# Side-chain preferences of a minibinder against a germin-like protein

The target was a germin-like protein from flowering plants (Mesangiospermae), possibly a single domain of the full protein. The site was a set of largely hydrophobic strands, bordered by loops bearing prolines, arginines and other residues.

Target sequence: MDVNTEDFFFSGLNKPGNTSNRLGSNVTAVDVNKIAGLNTLGISLARIDFAPYGLNPPHMHPQATEVLTVIEGTLLVGFVTSNPQNRLIFKVLNAGDVFVFPEGLIHFQFNRGHKNAVAIADLE

Starting sequence of the 88-residue minibinder: MILAIPLSDLSEWLYERYNDEEAELFLILIYVLMRQSNGALYVDPNGILKFNPDEIDDETYEIVLFIFDIFFLFFDDDDDFDIRFRRR

The predicted pose of the binder on its target:
Amino acid sequence: MDVNTEDFFFSGLNKPGNTSNRLGSNVTAVDVNKIAGLNTLGISLARIDFAPYGLNPPHMHPQATEVLTVIEGTLLVGFVTSNPQNRLIFKVLNAGDVFVFPEGLIHFQFNRGHKNAVAIADLE
Amino acid sequence: MILAIPLSDLSEWLYERYNDEEAELFLILIYVLMRQSNGALYVDPNGILKFNPDEIDDETYEIVLFIFDIFFLFFDDDDDFDIRFRRR
Repeated sequence: MDVNTEDFFFSGLNKPGNTSNRLGSNVTAVDVNKIAGLNTLGISLARIDFAPYGLNPPHMHPQATEVLTVIEGTLLVGFVTSNPQNRLIFKVLNAGDVFVFPEGLIHFQFNRGHKNAVAIADLE
Repeated sequence: MILAIPLSDLSEWLYERYNDEEAELFLILIYVLMRQSNGALYVDPNGILKFNPDEIDDETYEIVLFIFDIFFLFFDDDDDFDIRFRRR
């Protein structure tokens, strides 16, 4: 099997996702379906767009830790710690801030502001 | 401010708006908040979810406001509950 540049390349992540939906958010995933060279590497990334009051609702990544960087705007983020503590850890992030969601924990992101927000999430 | 919402109504609303997994995780988050709030957010004997902000630290107060922002800001024109302006 020949390897070429297109196996390691994706363009268009600078384009905003469509947030005209019930959640007010959009995840543009960049995984092996977009970059074939990611196959078996165990990583992916996504652009997440948030309209004002947009929500990425509580969810989990059973086998991945997520590192989120805010590119634009402000996001309230959090995760629930594992049993038996089950505590909510949360933070308001501004552009340039970074937050980690440990593997397998319930987490969310919410735009409480009146301006759009954008984040990049790396999953490993 | 005092919140009074039947927990069964909140549950029904969540399952109408979200898929089953998301709604279940939202309910888990609400229960975690009840524990973390030390009784400021609670369910009374009649199954009514209530919130008494006068007995809560500022950090937990903000996260409870976040949850109510999610429920009210996204989905209703209900003017009876002004969660967006509560700051300490």

All structures and changes in binding described here were computed from modelled interfaces, and none was measured. Two binder helices, helix 2 and helix 3, supplied most of the starting contacts. Each variant was made from the best design so far, the incumbent, and compared with it. Substitutions always refer to the binder.

## The edges of the interface

Against the starting design, E59→G was predicted to leave binding about the same, and the incumbent stayed. Binder E59, in helix 3, had rested on target F90, and glycine removed that side chain entirely. The variant could not be placed on the target with confidence, so the tie only tentatively suggested that the contact was dispensable.

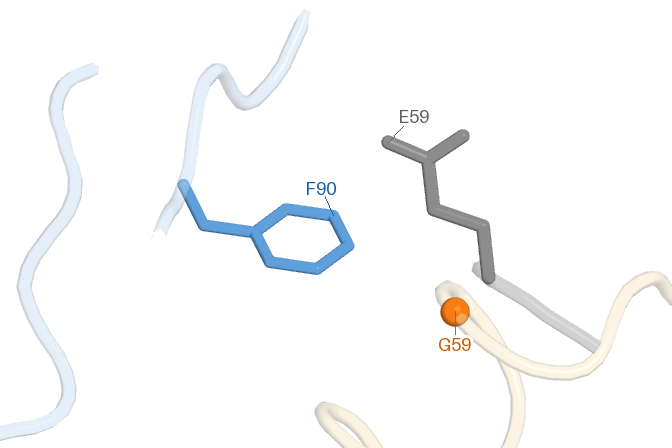
E59→G beside target F90, with the old side chain in gray, the new residue in orange and the target in blue. These views use one predicted model apiece and draw its polar contacts as dashes; a bond that most other predictions lack is treated as absent in the text.

The variant combining V32→W and D69→Y looked like a worse binder than the incumbent in the model and was dropped. Binder V32, in helix 2, had lain against target V80, N86 and R87, while binder D69, in helix 3, had formed a salt bridge with target R112. No reliable pose emerged. Tryptophan may have crowded the valine's space, and tyrosine removed a charge, but their effects could not be separated.

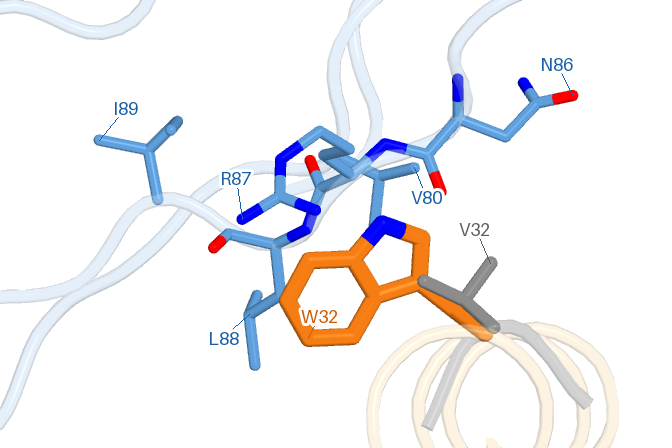
V32→W, with the variant laid onto the earlier design's pose, near target V80, N86, R87, L88 and I89.

## The middle of helix 2

Between L25→I and the incumbent, the predicted advantage lay with the incumbent. Binder L25 had packed against target P58, H59, M60 and I106, and the variant's placement was uncertain. Isoleucine is as hydrophobic as leucine but branches closer to the backbone, so shape was a likelier problem than polarity.

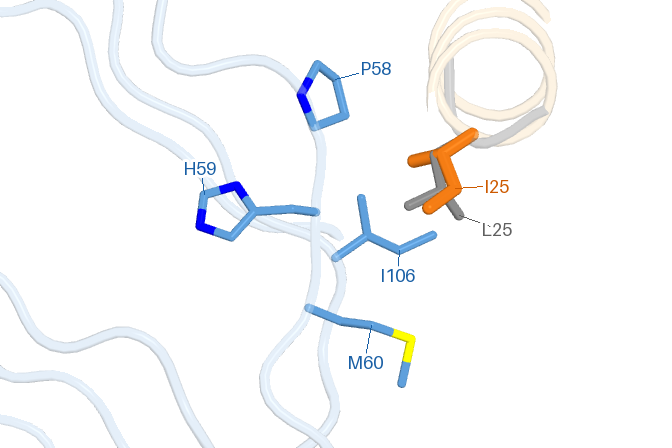
L25→I beside target P58, H59, M60 and I106.

L29→S was predicted to make a poorer binder and was not kept. Binder L29 had reached target L88 and F108, both hydrophobic strand residues. The model found no convincing arrangement with serine, whose short, polar side chain would probably have left that surface poorly covered.

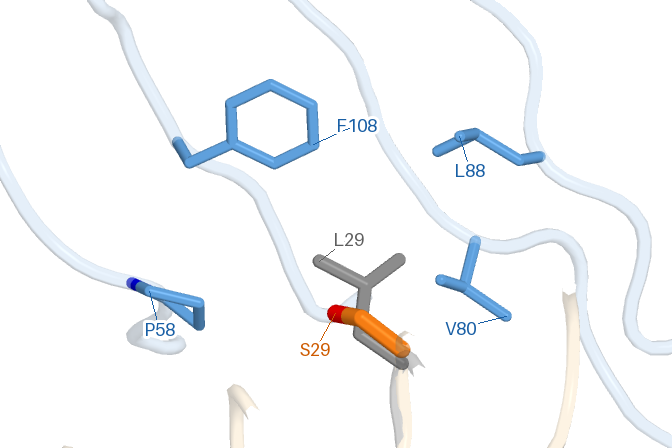
L29→S, with the variant laid onto the earlier design's pose, near target P58, V80, L88 and F108.

The variant carrying L25→N and R87→Q looked like a better binder in the prediction and became the incumbent, with both substitutions retained. Binder N25 kept the leucine's packing on target P58 and I106, gave up H59 and M60, and added a hydrogen bond to the backbone of P58. Elsewhere, binder Y18 lost contact with target P57. Binder position 87, in a loop, had no steady contact with either side chain.

Asparagine branches at the same carbon as leucine, unlike isoleucine, and its amide can satisfy an exposed backbone group. That offered a plausible explanation, although neither substitution was tested alone.

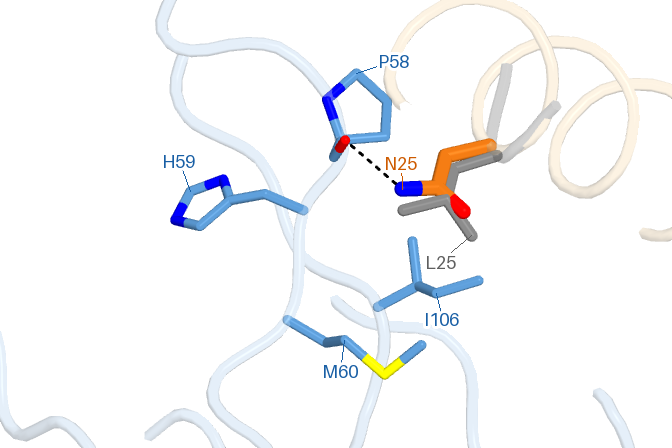
L25→N beside target P58, H59, M60 and I106.

## The flanks of helix 2

Y18→R, set against the new incumbent, was computed to bind less well and was discarded. Binder Y18, in the loop before helix 2, had lain on target L23 and L55. The variant's pose was unresolved. Arginine may have covered these leucines less well than an aromatic ring, and it brought positive charge toward target R22.

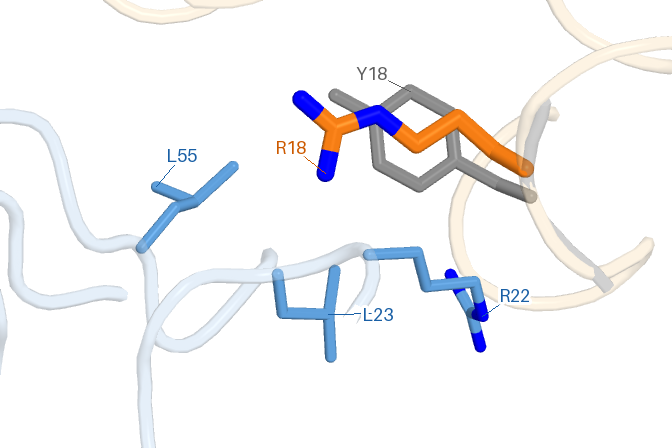
Y18→R, with the variant laid onto the earlier design's pose, near target R22, L23 and L55.

Together, Y18→Q and L29→I were predicted to give a poorer binder, so the incumbent remained. Glutamine replaced the ring that had covered target L23 and L55, and isoleucine reshaped the side chain facing target L88 and F108. Either could have loosened the hydrophobic packing, but no dependable pose was available to show how.

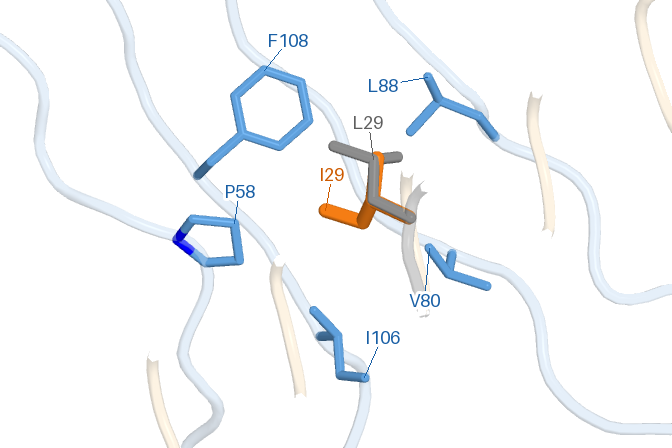
L29→I beside target P58, V80, L88, I106 and F108.

The variant with R35→Y and Q36→E looked worse than the incumbent in modelled binding and was set aside. Late in helix 2, binder R35 had only grazed target P84, Q85 and N86, whereas binder Q36 had packed on target L88 and hydrogen-bonded to its backbone. The new interface could not be defined. Glutamate lacks glutamine's hydrogen-bond donor and adds a charge, which may have mattered, though the tyrosine could also have contributed.

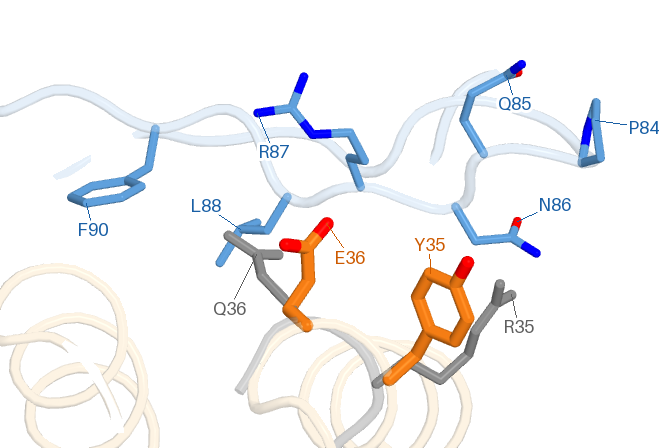
Q36→E and R35→Y beside target P84, Q85, N86, R87, L88 and F90.

## The phenylalanines and the start of helix 2

Between F66→Y and the incumbent, predicted binding favored the incumbent by a wide margin. Binder F66, in helix 3, had packed against target L76 and R112. Tyrosine adds only a hydroxyl, yet the variant had no trustworthy pose. The position may have lacked room for a longer rigid side chain, or a partner for its polar tip.

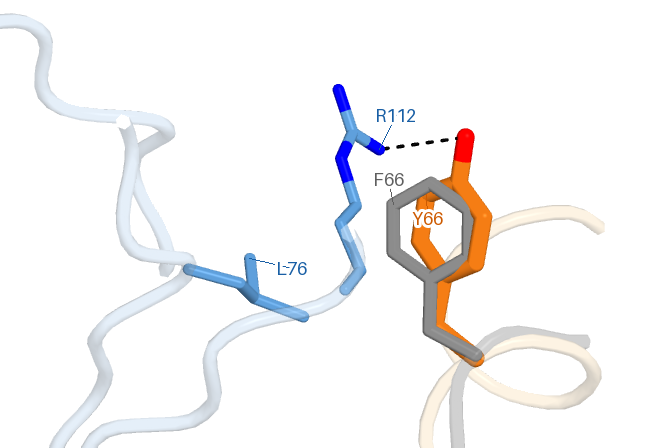
F66→Y beside target L76 and R112.

E22→Q with Q36→W was predicted to leave a much poorer binder, and neither was kept. Binder E22, early in helix 2, had formed a salt bridge with target R22 and rested on P57. Glutamine removed its charge, while tryptophan put a bulky ring in place of the amide that had bonded to the backbone of target L88. The model did not settle on a binding mode, and the loss could not be assigned to either change.

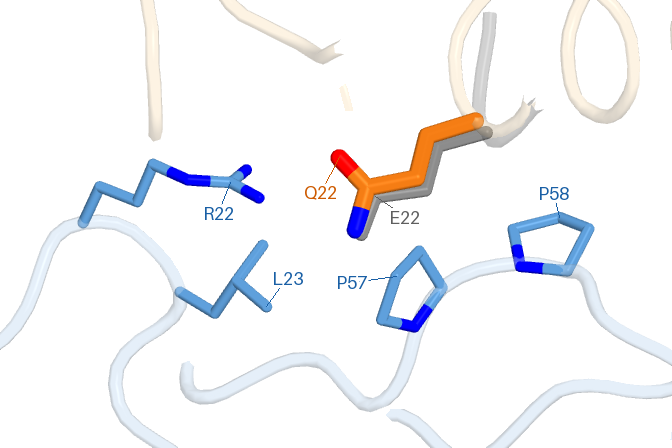
E22→Q, with the variant laid onto the earlier design's pose, near target R22, L23, P57 and P58.

The variant pairing E22→L with Q36→Y also looked like a far worse binder in the model and was dropped. Leucine could not pair with target R22, and tyrosine was unlikely to reproduce the glutamine's bond to target L88. Its position on the target was again in doubt. Every variant that replaced binder Q36 had lost ground, but each had carried a second substitution.

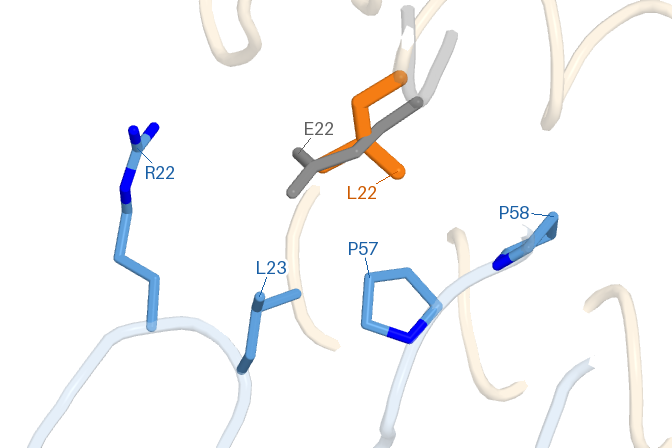
E22→L beside target R22, L23, P57 and P58.

F26→Y was predicted to fall far behind the incumbent, which was retained. Binder F26, in helix 2, had packed against target L55 and P58. With no credible pose for the variant, the cause could only be inferred: a hydroxyl pressed between nonpolar side chains would lose its water without gaining a hydrogen bond.

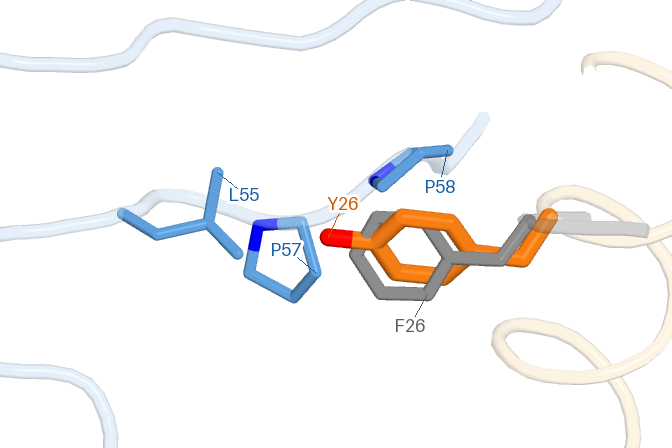
F26→Y beside target L55, P57 and P58.

E22→I was predicted to produce a better binder, and this variant became the incumbent. Binder I22 lost the salt bridge with target R22 but still packed on P57. Elsewhere, binder L73 gained contact with target F110, and binder Y18 lost contact with target L55.

An exposed salt bridge often contributes little, and isoleucine may have suited the nonpolar proline ring better than glutamate did. Since the charge was dispensable, the earlier losses with glutamine and leucine here more plausibly arose from the accompanying aromatics at binder position 36, although isoleucine's particular shape might also have mattered.

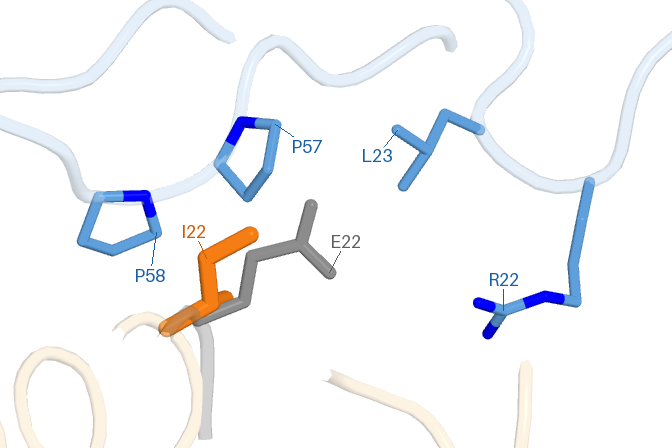
E22→I beside target R22, L23, P57 and P58.

## The two helices along the target's strands

The E62→D variant looked like neither a better nor a worse binder in the prediction, and the incumbent stood. Binder position 62, in helix 3, made no lasting target contact before or after. Shortening the side chain while keeping its charge apparently changed little.

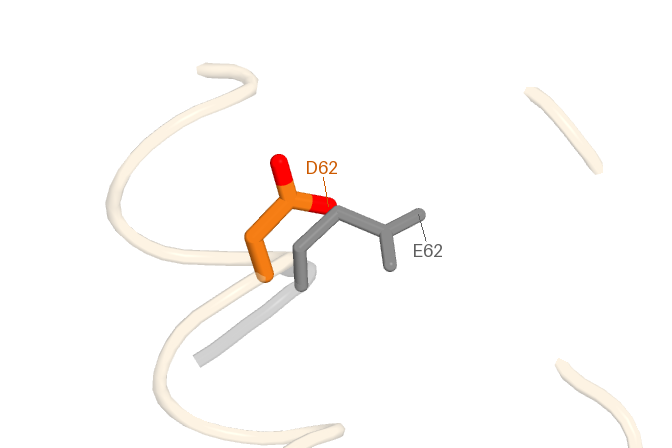
E62→D, with no target residue close enough to be drawn.

The pair I28→L and L29→K lost heavily to the incumbent in predicted binding and was discarded. In helix 2, binder I28 had packed on target I106, and binder L29 on target L88 and F108. The variant could not be reliably positioned. Burying lysine's charge against that hydrophobic surface was the likelier cause, consistent with the loss from serine, but the change at position 28 could not be excluded.

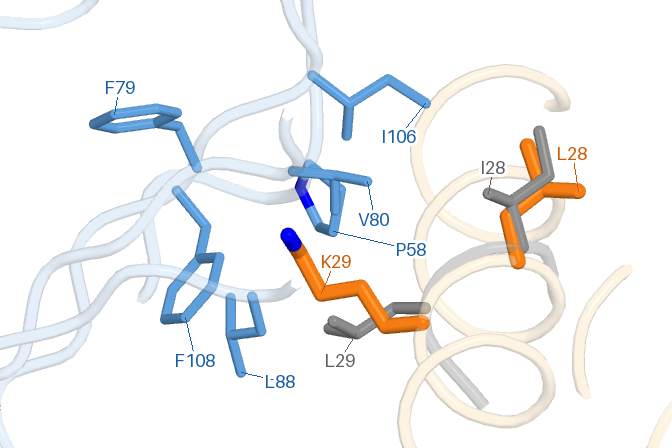
L29→K and I28→L, with the variant laid onto the earlier design's pose, near target P58, F79, V80, L88, I106 and F108.

D69→G was predicted to weaken binding and was not carried forward. The salt bridge from binder D69 to target R112 disappeared, and glycine made no steady contact in its place. Together with the earlier variant containing tyrosine here, this suggested that the charge pair was useful, although glycine may also have destabilized helix 3.

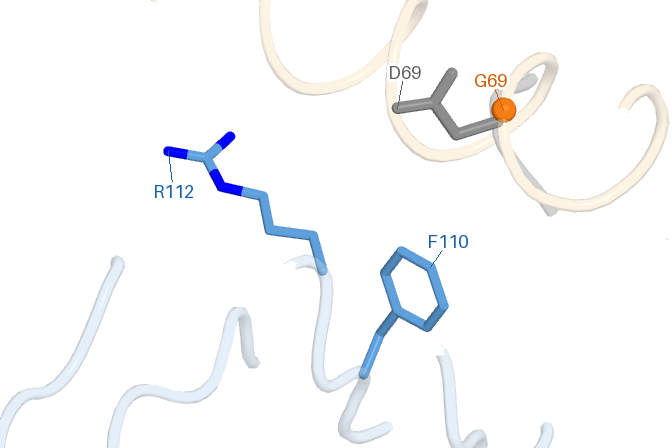
D69→G beside target F110 and R112.

The E59→N variant looked about equal to the incumbent in computed binding and did not replace it. Asparagine did not maintain the glutamate's contact with target F90. Binder F66 also lost contact with target R112, and binder I70 with target F110. As with glycine, position 59 appeared tolerant, but the contacts did not explain why these further losses cost so little.

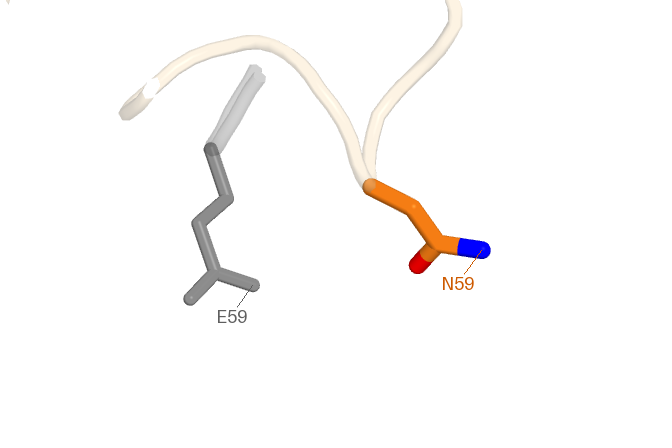
E59→N, with the old binder laid onto the new pose and no target residue close enough to be drawn.

Between F66→M and the incumbent, a large predicted advantage went to the variant, which became the incumbent. Binder M66 kept the contacts with target L76 and R112 and also reached V92. Binder I67 gained packing on target L88, while binder L73 lost contact with target Y53 and F110.

Methionine is nonpolar, slender and flexible, and it may have followed the strand surface more closely than a rigid ring could, letting helix 3 settle differently. This reading also fitted the large loss with tyrosine, which was bulkier and more polar than the original phenylalanine.

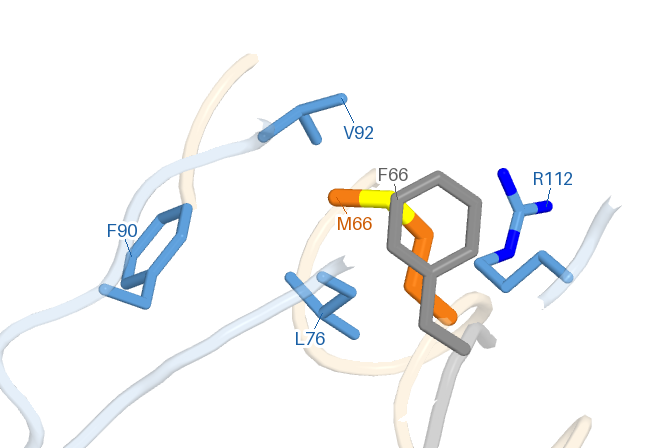
F66→M beside target L76, F90, V92 and R112.

E62→D, made on the methionine-containing incumbent, was again predicted to leave binding essentially unchanged and was not adopted. Neither acidic side chain held a steady contact with the target. Binder I67 lost its packing on target L88 with no evident cost.

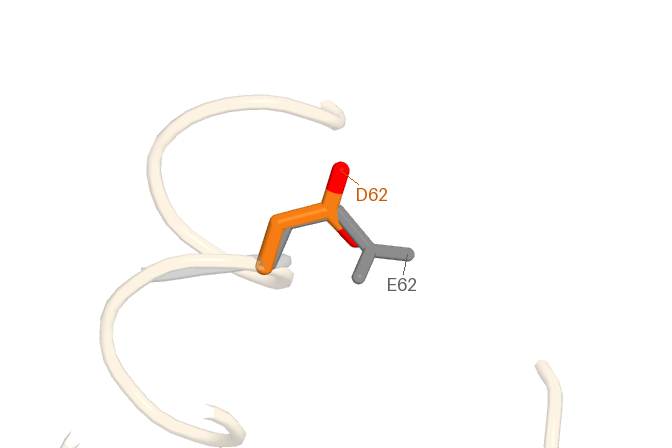
E62→D in the methionine-containing design, with no target residue near enough to be drawn.

## The assembled interface

The best design overall carried E22→I, L25→N, F66→M and R87→Q. It was predicted to bind far better than the starting design, and its interface was modelled with confidence.

Final sequence: MILAIPLSDLSEWLYERYNDEIAENFLILIYVLMRQSNGALYVDPNGILKFNPDEIDDETYEIVLMIFDIFFLFFDDDDDFDIRFRQR

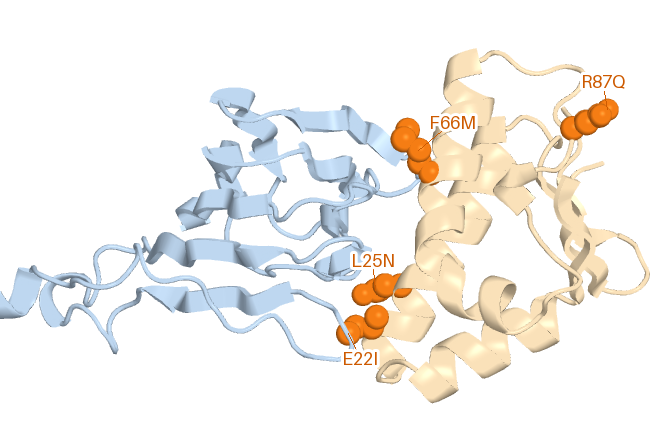
The whole final complex, with the target in pale blue, the binder in pale orange and the side chains that differ from the start as orange spheres.

## What the target wants from a binder

The predictions favored a hydrophobic core of closely fitted side chains. On helix 2, this meant binder F26 against target L55 and P58, and binder L29 against L88 and F108. On helix 3, it meant a flexible, nonpolar methionine at position 66 against target L76, V92 and R112. Binder I63, I67 and I70 covered more of the strands in the final model, though they were never varied.

Around that core, the predictions favored an aromatic residue at binder position 18 on target L23, isoleucine at 22 on P57, and an acidic residue at 69 paired with R112. Amides able to bond to the target backbone also appeared suitable, with binder N25 at P58 and binder Q36 at L88, although both rested on paired substitutions. Binder positions 59 and 62 tolerated the changes tried.

The predictions argued against tyrosine at binder positions 26 and 66, isoleucine at 25, arginine at 18, glycine at 69 and a small polar residue at 29. Less directly, they also disfavored a charge at 29 and bulky aromatics at 32 or 36.